# Mutating a minibinder against a Geovibrio flavodoxin family protein

The target was a flavodoxin family protein from Geovibrio.

Target sequence: MKTLVIYGHSSPEQSLSNAAIVAELAKLPDVKVRTLAEHRVNGHFNVEAEQQALVEADRIVFQFPFNWYSLPWILKQWVDEVITYGFAYGEGGDKLKDKSVILSFTTGVQAEGYVSPTTDELLLPVKQTLALTQIRLEPSESSNGMMYIPGFAGDKDEVQAKALAHAKRLAARLK

Starting binder: SARDAIEWVLEVADLTEEQRRALEEILKEGDEAGDDAEEVMAAGLADFFKDNPELKKSLLIEAAHMDRFQ

All structures and binding effects here were predicted from computer models, not measured.

## p.Lys56Asp + p.Arg68Phe

In the starting binder, our first reference, Lys56 lay against target Phe152 and Arg68 hydrogen-bonded to target Gln14. The predicted effect of mutating both was unfavorable.

Asp56 still touched Phe152, while Phe68 rested against target Ser11 and Gln14. Losing the hydrogen bond may have mattered, but the two mutations were not separated.

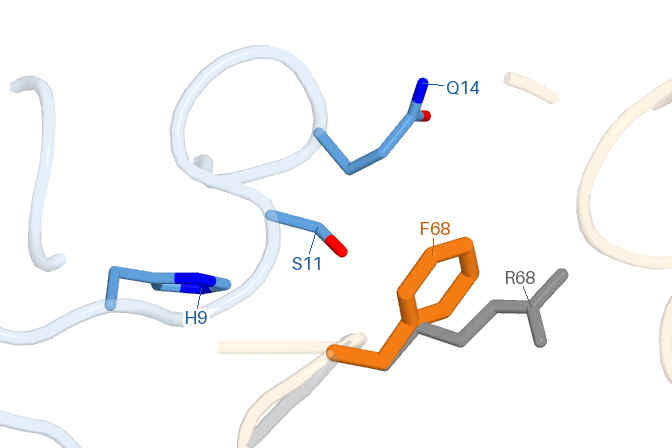
p.Arg68Phe near target His9, Ser11 and Gln14, with the old side chain gray, the new one orange and target residues blue. Only one of the repeated predictions is pictured each time, with dashes for its possible hydrogen bonds; only those that persist from model to model count as bonds in the text.

## p.Leu45Ile + p.Glu62Leu

Binder Leu45, in helix 3, touched target Gly151; Glu62, in helix 4, only grazed target Trp68. Binding was evaluated for the pair, which was predicted to help. This mutant became the reference.

Ile45 reached Phe152 as well as Gly151, and Leu62 settled against Trp68, although binder Ala46 lost its backbone hydrogen bond to Gly151. Both new side chains put hydrocarbon against aromatic rings, so either could explain the gain.

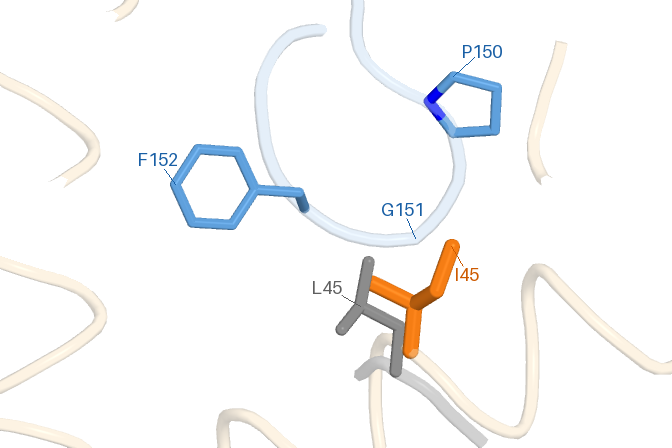
p.Leu45Ile beside target Pro150, Gly151 and Phe152.

## p.Phe49Tyr + p.Gln70Arg

Binder Phe49 contacted target Phe152. The terminal Gln70 hydrogen-bonded to target Ser15, Ser17, Asn18, Phe66, Thr106 and Thr107. The model indicated greatly impaired binding for this mutant.

Arg70 reached target Met146 but lost the bonds to Thr106 and Thr107. Tyr49 added Gly151, while binder Ala42 and Ile45 lost their contacts with that target loop. Either a bulky, charged arginine or the added hydroxyl could have been disruptive.

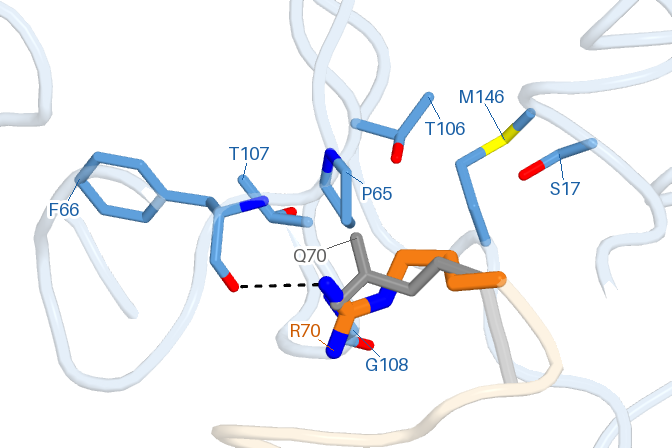
p.Gln70Arg among target Ser17, Phe66, Thr106, Thr107 and Met146.

## p.Glu38Lys + p.Leu59Phe

Binder Glu38 brushed target Pro150, and Leu59 leaned on target Phe152. Together, the mutations were predicted to be unfavorable.

Lys38 found no stable partner. Phe59 kept Phe152, but binder Ile45 lost it. The larger ring may have displaced its neighbor, though the charge reversal could also have been responsible.

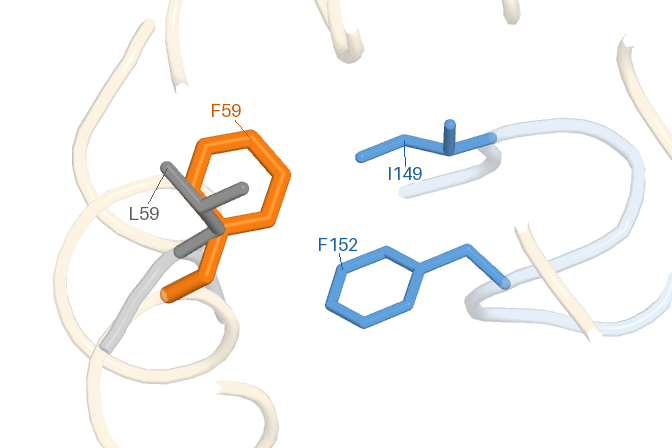
p.Leu59Phe near target Ile149 and Phe152.

## p.Ala2Leu

Ala2, in the binder's first helix, made only glancing contact with target Pro150. When evaluated, leucine here was predicted to hurt binding.

Leu2 met Pro150 and Phe152, but binder Asp4, Ala42 and Ile45 lost contacts with target Gln14, Pro150 and Gly151, respectively. The added bulk apparently rearranged the interface at the expense of existing packing.

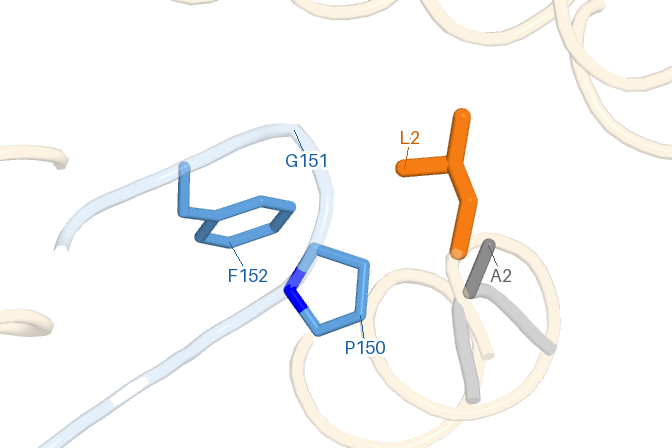
p.Ala2Leu beside target Pro150, Gly151 and Phe152.

## p.Ala5Gly + p.Phe69Glu

Binder Ala5 skimmed target Ile149 and Pro150. Phe69, in the tail, covered Ile149 and shared a backbone hydrogen bond with target Tyr148. Modelled binding was severely impaired by this pair.

Gly5 hardly reached Ile149. Glu69 abandoned both partners for a backbone bond to target Leu16, and binder Asp67 lost bonds to target His9 and Ser10. A carboxylate suits isoleucine poorly, and glycine may have loosened helix 1.

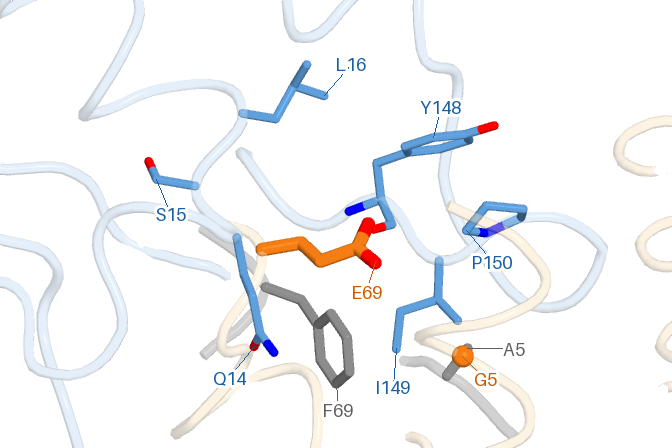
p.Phe69Glu and p.Ala5Gly with target Leu16, Tyr148, Ile149 and Pro150.

## p.Asp67Asn

Binder Asp67 hydrogen-bonded to target His9, Ser10 and Asn67 and nestled against Pro65 and Pro72. Swapping its acid for an amide had essentially no predicted effect, and the reference stayed.

Surprisingly, the new asparagine held no consistent contact, and binder Phe69 and Gln70 lost hydrogen bonds. Fresh packing by binder Trp8 on target Ile149 and Phe152 may have compensated, but the contacts do not clearly explain the result.

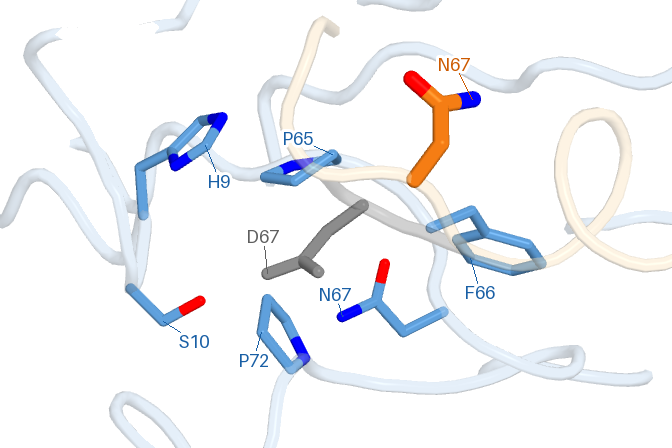
p.Asp67Asn near target His9, Ser10, Asn67 and Pro72.

## p.Asp67Glu

The same binder aspartate, bonded to target His9, Ser10 and Asn67, was lengthened by one carbon. This was predicted to neither help nor hurt binding, so it was not kept.

Glu67 preserved the hydrogen bonds and added packing against His9 and Ser10, suggesting room for a longer side chain.

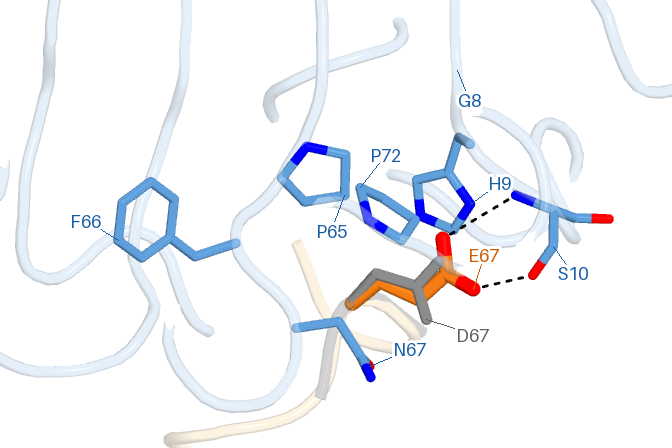
p.Asp67Glu near target His9, Ser10, Pro65 and Asn67.

## p.Leu59Ile + p.Asp67Ala

Binder Leu59 touched target Phe152, while Asp67 sat between target Ser10 and Pro72. The model reported impaired binding when both were replaced.

Ile59 retained Phe152; Ala67 kept its backbone bonds but lost Ser10 and Pro72. Since asparagine had shed more contacts without penalty, those losses are an incomplete explanation. Isoleucine's branching may also have fitted helix 4 less well.

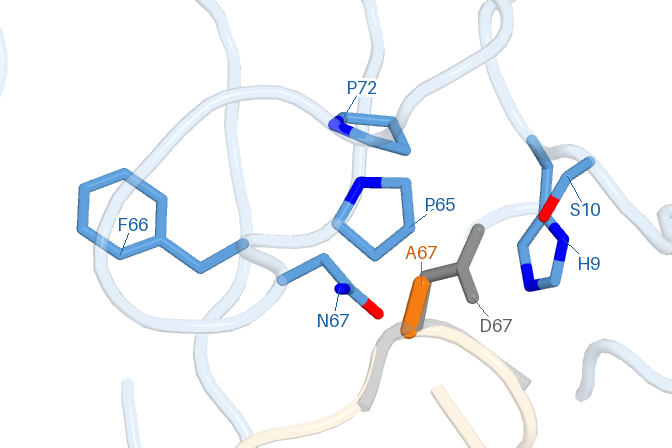
p.Asp67Ala near target His9, Ser10, Asn67 and Pro72.

## p.Leu59Phe + p.Leu62Phe

These binder leucines rested on target Phe152 and Trp68, respectively. Making both aromatic had no appreciable predicted effect, leaving the reference in place.

Phe59 held Phe152, while Phe62 only brushed Trp68, which binder Met66 now contacted. The larger rings seemed to offer no advantage, though opposing effects could have cancelled.

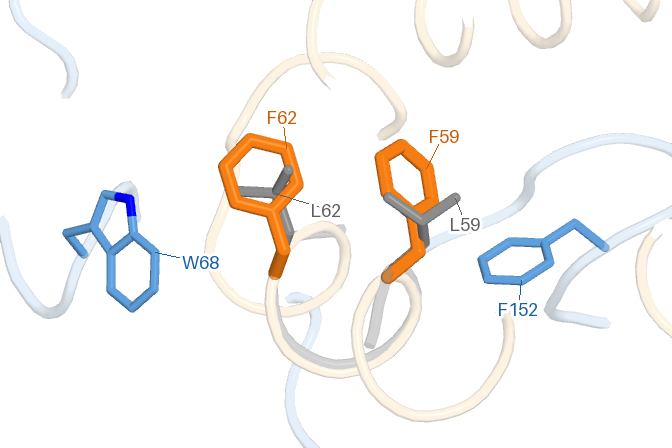
p.Leu59Phe and p.Leu62Phe with target Phe152 and Trp68.

## p.Gln70Asn

Binder Gln70 made its many hydrogen bonds around target Ser15 to Asn18, Phe66, Thr106 and Thr107. In the evaluation, shortening it neither helped nor hurt predicted binding, and glutamine stayed.

Asn70 kept bonds to Ser15 and Thr106, lost the rest, and found target His9 and Gly108. A neutral amide could apparently satisfy this polar site in more than one way.

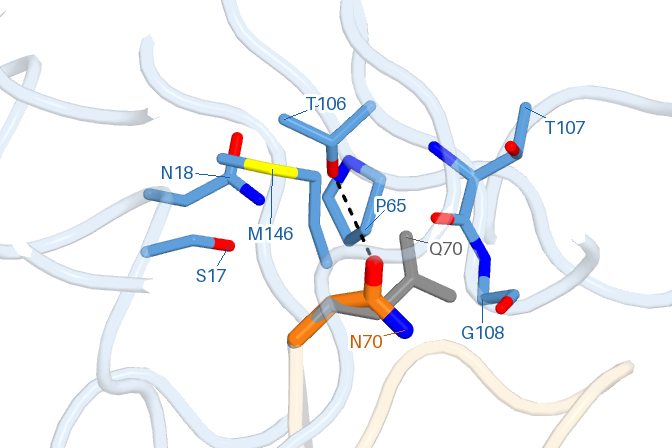
p.Gln70Asn among target Ser17, Asn18, Thr106 and Gly108.

## p.Phe69Glu

Binder Phe69, the partner of target Tyr148 and Ile149, was now mutated alone. Modelled binding was impaired.

Glu69 again switched to the backbone of target Leu16, and binder Asp67 again lost bonds to His9 and Ser10. The ring probably helped position the tail. The penalty was milder than with p.Ala5Gly included, suggesting that glycine had carried its own cost.

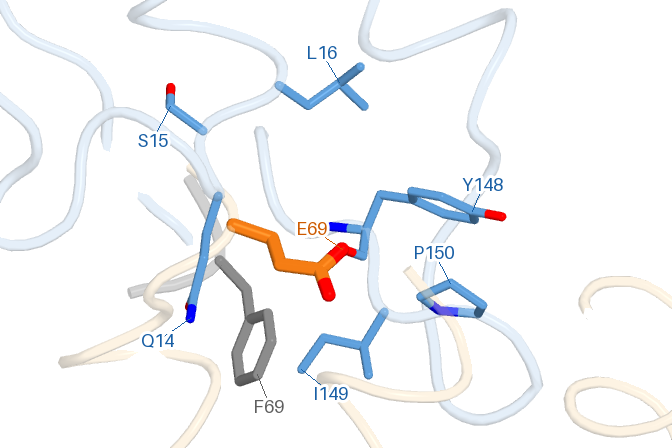
p.Phe69Glu near target Leu16, Tyr148 and Ile149.

## p.Phe69Val

Here the binder ring covering target Ile149 gave way to a small hydrophobic side chain. The prediction was unfavorable.

Val69 kept Ile149 and the Tyr148 backbone bond and added target Met147, but binder Asp4 and Arg68 lost target Gln14. Hydrophobicity alone seemed insufficient; phenylalanine's size or flat shape probably mattered too.

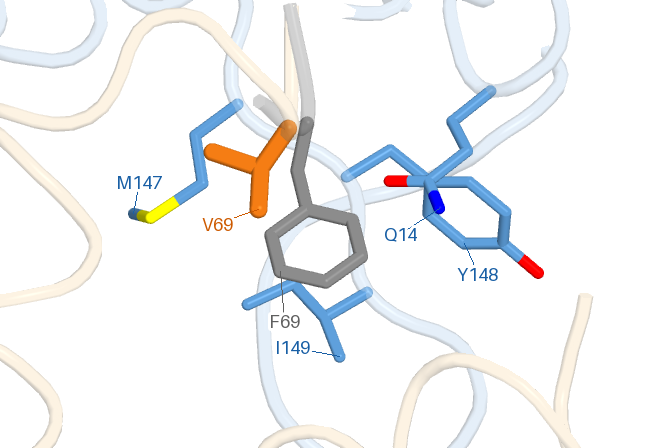
p.Phe69Val near target Met147, Tyr148 and Ile149.

## p.Lys56Arg

Binder Lys56 ran alongside target Phe152. Arginine was evaluated in its place and predicted to make no real difference to binding, so lysine remained.

Arg56 kept that contact and added a hydrogen bond to the Phe152 backbone. The new bond may simply have replaced one with water.

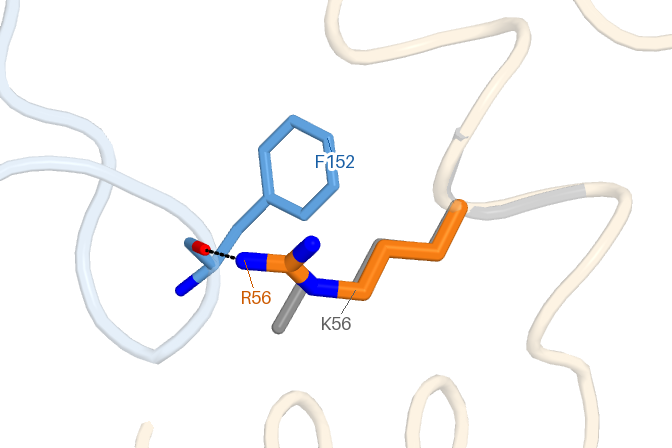
p.Lys56Arg beside target Phe152.

## p.Ala5Phe

Binder Ala5, in helix 1, scarcely reached target Ile149 and Pro150. With phenylalanine there, the model indicated improved binding, and this mutant became the reference.

Phe5 packed against both Ile149 and Phe152, and binder Ala2 gained Pro150, although Arg68 lost target Gln14. The ring likely filled a hydrophobic gap that alanine had left open.

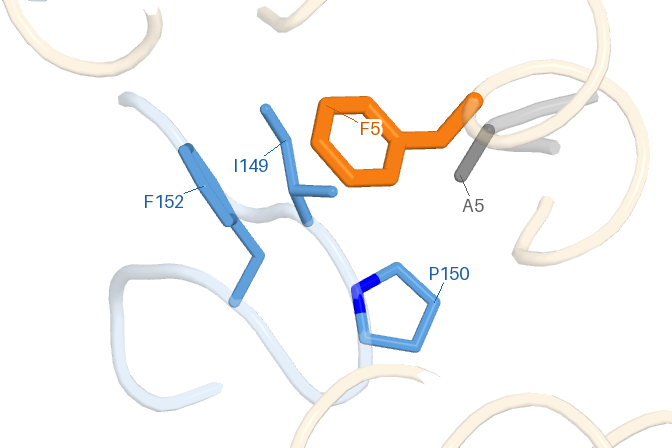
p.Ala5Phe beside target Ile149, Pro150 and Phe152.

## The best design and what the predictions favored

The best design carried p.Ala5Phe + p.Leu45Ile + p.Glu62Leu. It had a confidently modelled interface and was predicted to bind far better than the starting binder.

Final binder: SARDFIEWVLEVADLTEEQRRALEEILKEGDEAGDDAEEVMAAGIADFFKDNPELKKSLLILAAHMDRFQ

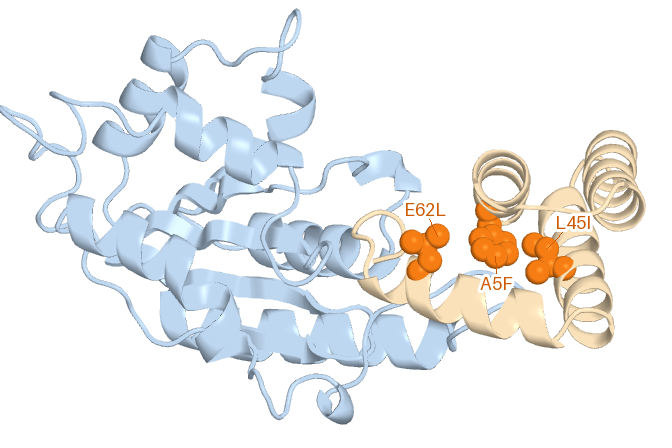
The final complex, with the target pale blue, the binder pale orange and side chains that differ from the start as orange spheres.

The predictions favored hydrophobic packing around the target loop from Ile149 to Phe152, supplied by binder Phe5, Ile45, Phe49, Leu59 and Leu60, with a long side chain at 56. Target Trp68 was met by binder Leu62 and His65. Of the retained mutations, only p.Ala5Phe was tested alone.

In the binder's tail, the models preferred phenylalanine at 69, against target Ile149. They accepted aspartate, glutamate or asparagine at 67, and glutamine or asparagine at 70, in the polar site by target Ser15 and Thr106.

They argued against leucine at binder position 2 and glutamate or valine at 69. Glycine at 5 looked costly too, and p.Phe49Tyr + p.Gln70Arg was strongly disfavored as a pair. Overall, the predictions favored filling hydrophobic gaps while keeping existing packing largely intact.